# Side-chain swaps in a nanobody against a thioesterase

The target is a thioesterase from Robbsia andropogonis: MDAYGHVNNSMYFVYMDQLRILWLESLGLQRPVGQGPAVVNAFMNYRRQLIYPADIICTLYAKPPGRSSMNTRFDVRRQDQPDVVVSDGGATVVWTDYALGQSVPLPDALRARLPAPLA

The starting nanobody, numbered sequentially along its chain: QVQLVESGGGSVQAGGSLRLSCAASGQTYRIVAMGWFRQAPGKEREGVAALRIRTGSTYYADSVKGRFTVSLDNAKNTVYLQMNSLKPEDTALYYCAATGLRIGGGYVTLNTRYWGQGTQVTVSA

All structures and changes in binding described here are computed, not measured.

## Step 1: Gly105Glu and Val108Tyr

What happens with two larger side chains in the binder's CDR3 loop? Gly105 grazes target Arg113. Val108 sits against target Leu19, Trp23 and Leu60, and its backbone hydrogen-bonds to Leu60.

Result: Predicted binding is much weaker, and the variant cannot be placed reliably. Tyrosine may crowd valine's hydrophobic site, though glutamate could share the blame. The starting design remains the baseline, the best so far.

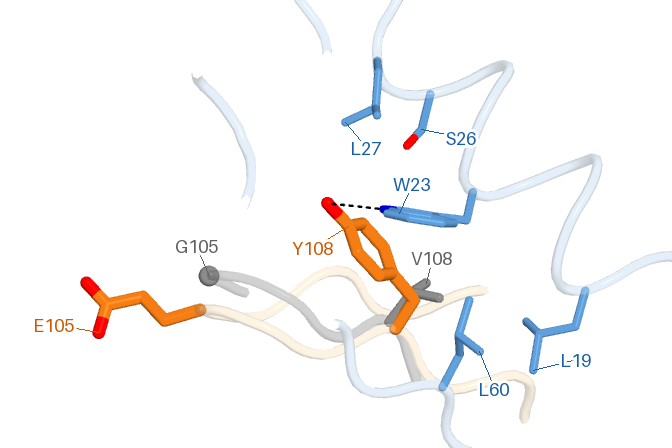
Val108Tyr and Gly105Glu near target Leu19, Trp23 and Leu60, with old side chains gray, new ones orange and target residues blue. The close-ups each come from a single predicted structure, whose polar contacts are dashed; the text counts only contacts that most of the models share.

## Step 2: Arg54Tyr

Can tyrosine stand in for the binder's Arg54? This CDR2 residue lies against target Glu25 and forms a salt bridge with it.

Result: Predicted affinity is lower, and the binding position becomes uncertain. A neutral tyrosine cannot make the salt bridge, which may explain the loss. Arginine stays.

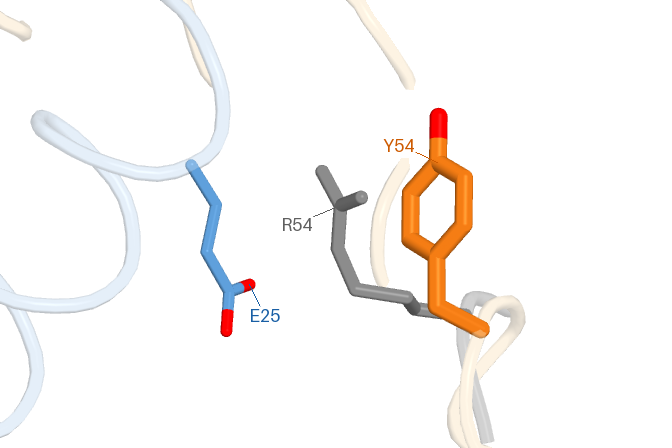
Arg54Tyr, overlaid on the baseline pose, beside target Glu25.

## Step 3: Val32Ala

What does trimming the binder's Val32 do? It sits in CDR1 and has no consistent contact with the target.

Result: The swap is predicted to be harmful and leaves no dependable pose, so it is dropped. Contacts do not explain this; valine may help support the binding loops.

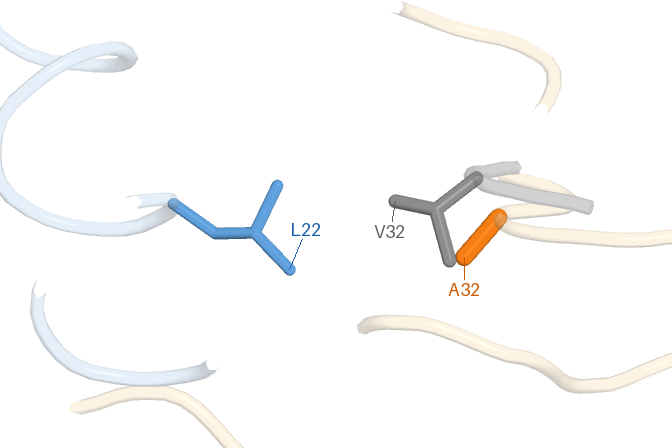
Val32Ala near target Leu22.

## Step 4: Gly105Tyr

How does an aromatic ring fare at binder position 105, where glycine only brushes target Arg113?

Result: Predicted binding is essentially unchanged. Tyrosine hydrogen-bonds to the backbone of target Leu114 and rests against Pro115, but these contacts seem to add little. The baseline keeps glycine.

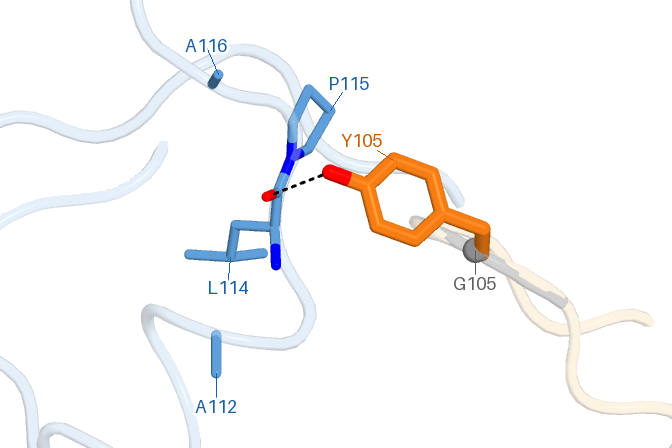
Gly105Tyr beside target Ala112, Leu114, Pro115 and Ala116.

## Step 5: Leu110Val and Thr112Met

What if one CDR3 residue shrinks while another grows? Binder Leu110 touches target Leu19 and pairs its backbone with Cys58. Binder Thr112 lies against target Ile56, hydrogen-bonding to that residue's backbone through both its side chain and its own backbone.

Result: The pair is predicted to diminish binding, and the pose is unresolved. Valine has less reach and methionine lacks threonine's hydroxyl, so either could be responsible. Neither is kept.

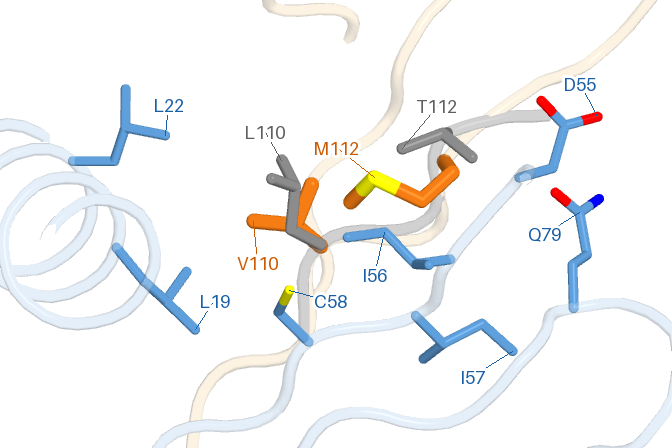
Leu110Val and Thr112Met near target Leu19, Ile56 and Cys58.

## Step 6: Val32Leu and Thr112Asn

What comes of lengthening binder Val32 and putting an amide at position 112? Valine has no steady partner on the target, while Thr112 contacts target Ile56 and hydrogen-bonds to its backbone.

Result: Predicted binding is improved. Leu32 reaches target Leu22. Asn112 keeps the Ile56 interactions, adds hydrogen bonds to target Gln79 and the Ala54 backbone, and touches Asp55, which binder Arg113 no longer does.

An amide can both donate and accept hydrogen bonds, which plausibly suits this polar site. The hydrophobic contact may help too, so the credit cannot be divided. Both swaps enter the baseline.

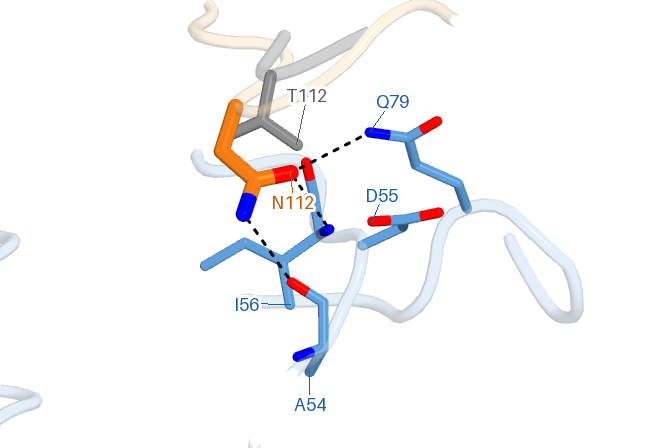
Thr112Asn among target Ala54, Asp55, Ile56 and Gln79.

## Step 7: Asn112Leu

Can a nonpolar residue of similar size replace binder Asn112? Its amide hydrogen-bonds to target Gln79 and the backbones of Ala54 and Ile56.

Result: Predicted binding is reduced. Leucine touches target Tyr15 and Ile56 and keeps the backbone pairing, but the side-chain hydrogen bonds vanish. The binder shifts, bringing its Arg113 against target Tyr4. Polarity appears to matter here, and asparagine stays.

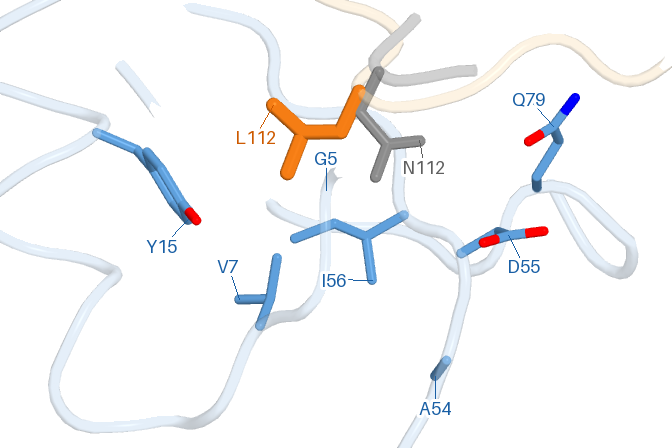
Asn112Leu near target Tyr15, Ala54, Ile56 and Gln79.

## Step 8: Val108Leu

What does one extra carbon do at binder position 108? Valine nestles against target Leu19, Trp23 and Leu60.

Result: Predicted affinity is far lower, with no trustworthy pose, and valine is retained. Leucine is also hydrophobic, so shape is the likely issue. Compact valine may fill this site while letting the backbone stay paired with target Leu60.

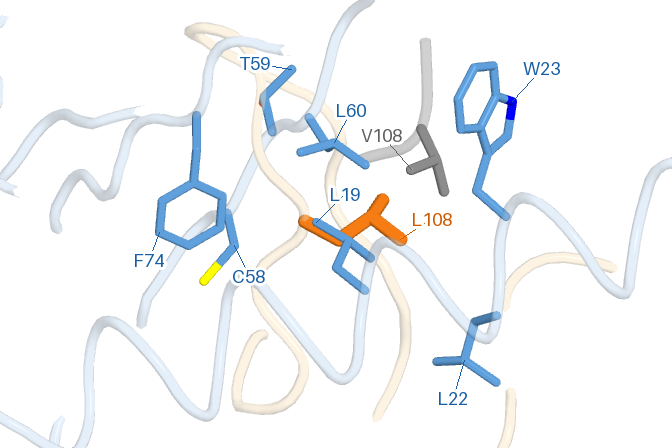
Val108Leu, overlaid on the baseline pose, near target Leu19, Trp23 and Leu60.

## Step 9: Asn111Val

Does it matter what occupies binder position 111? This CDR3 asparagine makes only glancing contact with target Ile56, Ile57 and Gln79.

Result: The swap is predicted to boost binding and joins the baseline. Valine touches the same residues just as lightly, so contacts do not explain the gain. Valine favors extended backbones, however, and may steady the stretch of CDR3 that runs along the target's strand.

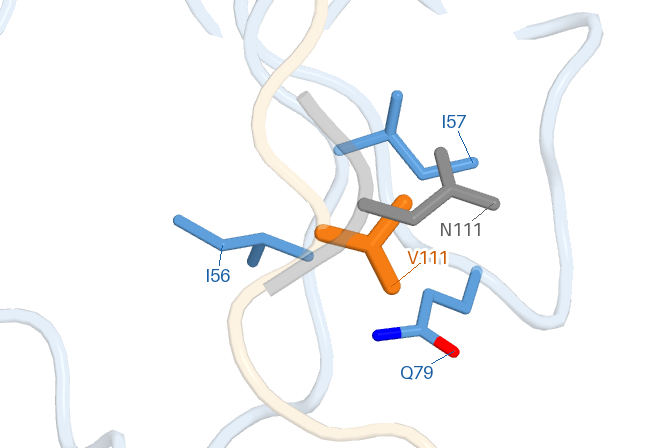
Asn111Val beside target Ile56, Ile57 and Gln79.

## Step 10: Ala33His

How does histidine fare in place of the binder's Ala33? This small CDR1 residue touches target Ala3.

Result: The change is predicted to be harmless but offers no clear gain, so alanine stays. Histidine makes no lasting target contact, suggesting that this particular link to Ala3 is dispensable.

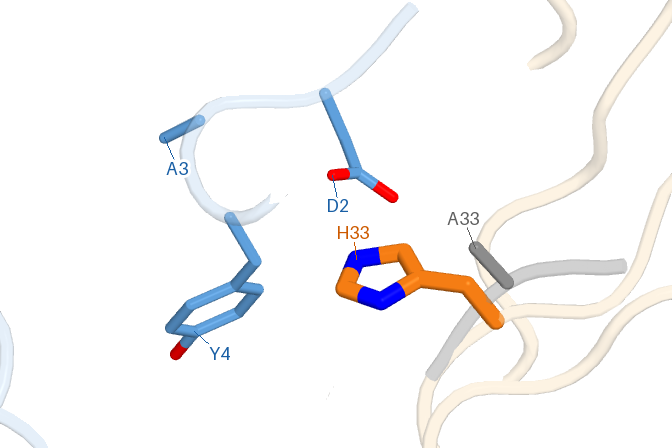
Ala33His near target Asp2, Ala3 and Tyr4.

## Step 11: Gly104Arg

What does a long, charged side chain do at binder position 104? The CDR3 glycine there skims target Trp23.

Result: Predicted binding is weaker. Arginine finds no steady partner, and the pose moves. Binder Ile103 gains contact with target Trp23, but binder Val108 loses its packing against Leu60, and binder Thr109 its hydrogen bond to Thr59. The loop may need glycine's flexibility here, and the baseline keeps it.

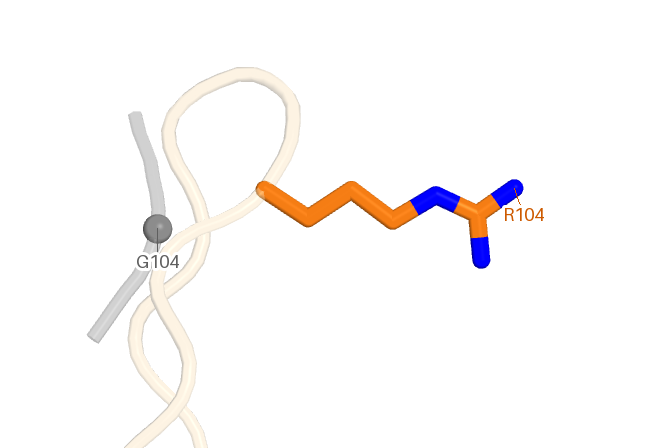
Gly104Arg, with no target residue close enough to be drawn.

## Step 12: Leu110Ile

Are leucine and its isomer interchangeable at binder position 110? Leu110 now touches target Met1 and Leu19, with its backbone bonded to Cys58.

Result: Predicted binding is greatly reduced. Isoleucine keeps the Leu19 contact and backbone bond, but rests against Cys58 instead of Met1, and the binder shifts. Branching nearer the backbone probably fits this site poorly. Leucine remains.

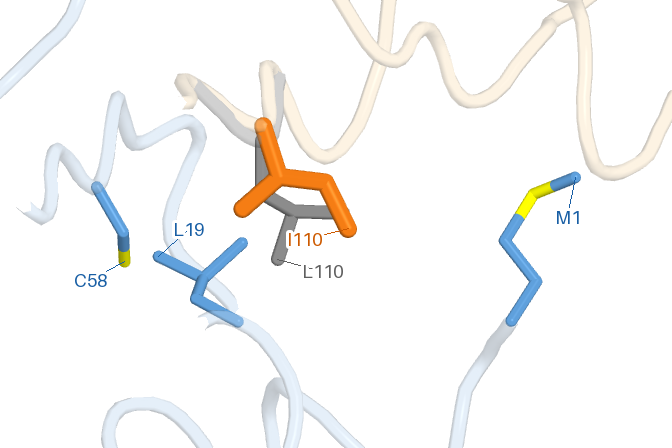
Leu110Ile among target Met1, Leu19 and Cys58.

## Step 13: Arg52Ser and Gly105Tyr

What happens when a CDR2 arginine is shortened and tyrosine returns to position 105? Binder Arg52 hydrogen-bonds to the backbone of target Met1 and touches Ala3. Binder Gly105 has no stable contact in this baseline.

Result: Predicted affinity is about the same, and neither swap is adopted. Serine loses arginine's contacts, while tyrosine meets target Arg113 and hydrogen-bonds to the Ala112 backbone. Binder Arg54 touches target Leu22 and regains the Glu25 salt bridge, which the current baseline lacks. Gains and losses may cancel, or all may be minor.

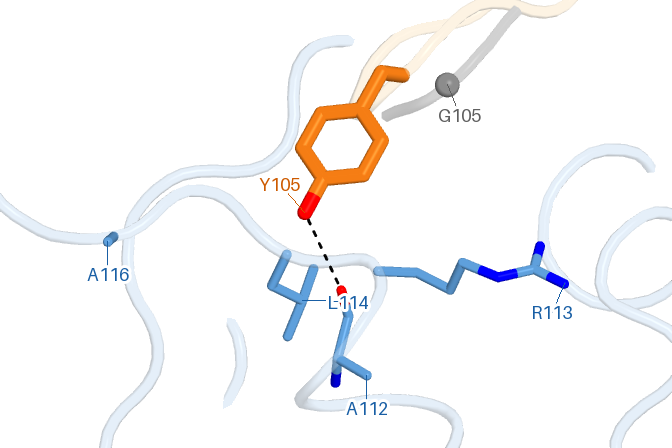
Gly105Tyr beside target Ala112, Arg113, Leu114 and Ala116.

## Step 14: Leu110Lys

Can lysine take over from binder Leu110, which lies against target Met1 and Leu19?

Result: The swap is predicted to be very harmful, and no convincing pose emerges. Burying a charge among hydrophobic residues is probably costly. Together with the isoleucine variant, this suggests that the site selects for both shape and nonpolar character. Leucine stays.

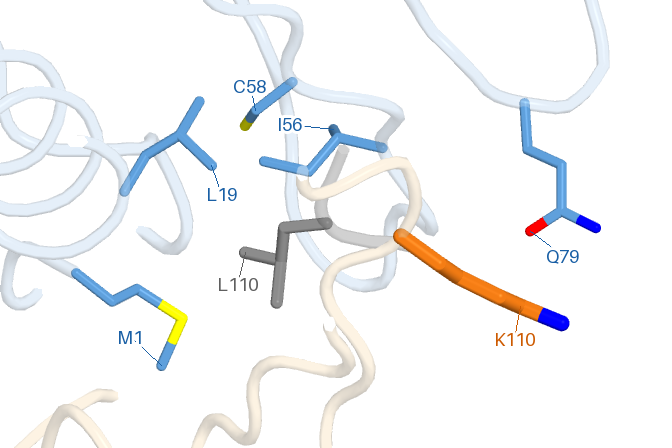
Leu110Lys near target Met1, Leu19 and Cys58.

## Step 15: Gly105Tyr and Val108Pro

How does tyrosine at 105 combine with proline at 108? Binder Gly105 has no regular partner, while binder Val108 contacts target Leu19, Trp23 and Leu60.

Result: Predicted affinity is lower, and both swaps are discarded. Tyrosine makes no steady contact. Proline keeps target Trp23 and Leu60, including a backbone bond, but loses Leu19. Hydrogen bonds from binder Gly106 to target Ala62 and from binder Thr109 to target Thr59 also disappear.

Tyrosine alone made little difference on an earlier baseline, so proline is the likelier cause, perhaps because its ring distorts the strand pairing.

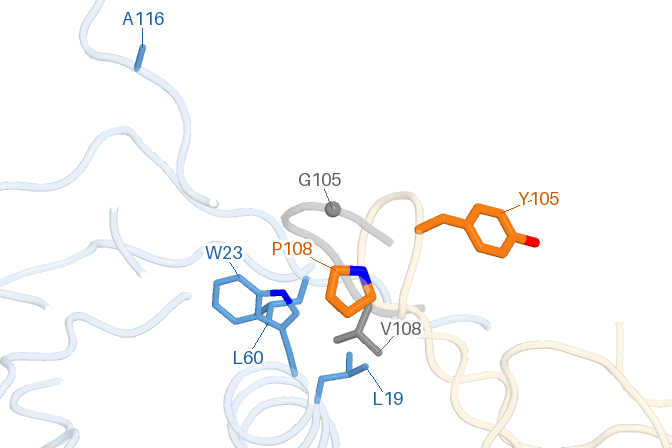
Val108Pro and Gly105Tyr with target Leu19, Trp23, Leu60 and Ala116.

## Step 16: Ile103Tyr and Asn112Phe

What do aromatic rings do at these two CDR3 positions? Binder Ile103 touches target Ser26. Binder Asn112 now hydrogen-bonds to target Gln79 and the backbones of Gly5, Ala54 and Ile56.

Result: Predicted binding is much weaker, and the binder's placement is doubtful. Phenylalanine cannot supply the amide's hydrogen bonds, though tyrosine's bulk could also contribute. The baseline stands.

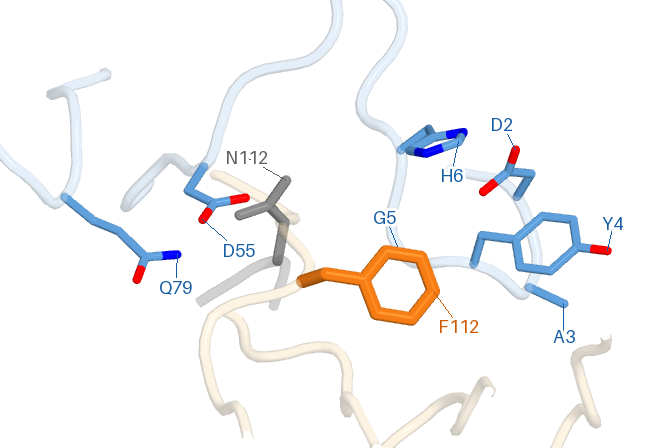
Asn112Phe, overlaid on the baseline pose, near target Gly5, Asp55 and Gln79.

## The best design

The best design carries Val32Leu, Asn111Val and Thr112Asn. Its predicted binding is much stronger than that of the starting design, and its interface is modelled with moderate confidence.

Its sequence: QVQLVESGGGSVQAGGSLRLSCAASGQTYRILAMGWFRQAPGKEREGVAALRIRTGSTYYADSVKGRFTVSLDNAKNTVYLQMNSLKPEDTALYYCAATGLRIGGGYVTLVNRYWGQGTQVTVSA

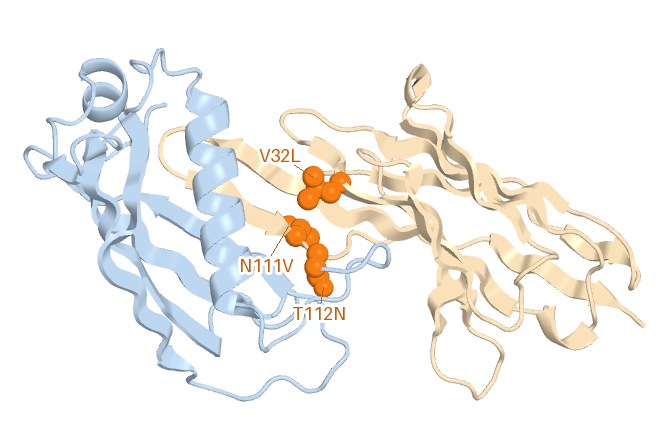
The whole final complex, with the target pale blue, the binder pale orange and side chains that differ from the start as orange spheres.

## What this target wants

The predictions favor an extended CDR3 running along a target strand. Binder residues 106, 108, 110 and 112 pair their backbones with target Ala62, Leu60, Cys58 and Ile56, respectively. Between them, binder Tyr107 rests against target Tyr61, and binder Thr109 hydrogen-bonds to target Thr59.

The most sensitive side chains appear to be two hydrophobic ones: compact valine at binder position 108, facing target Leu19, Trp23 and Leu60, and leucine at 110, facing target Met1 and Leu19. At 112, the predictions favor a small polar residue, with asparagine bonding to the target's backbone and Gln79. They also prefer valine to asparagine at 111, glycine to arginine at 104 and, on the starting design, arginine to tyrosine at 54. Leucine at 32 arrived with a predicted gain but was never tried alone. Positions 33 and 105 look more tolerant.

The predictions argue against extra bulk or proline at 108, charge or branching near the backbone at 110, nonpolar residues at 112, and trimming 32 to alanine. At 108 and 110, even a conservative swap is predicted to weaken binding sharply.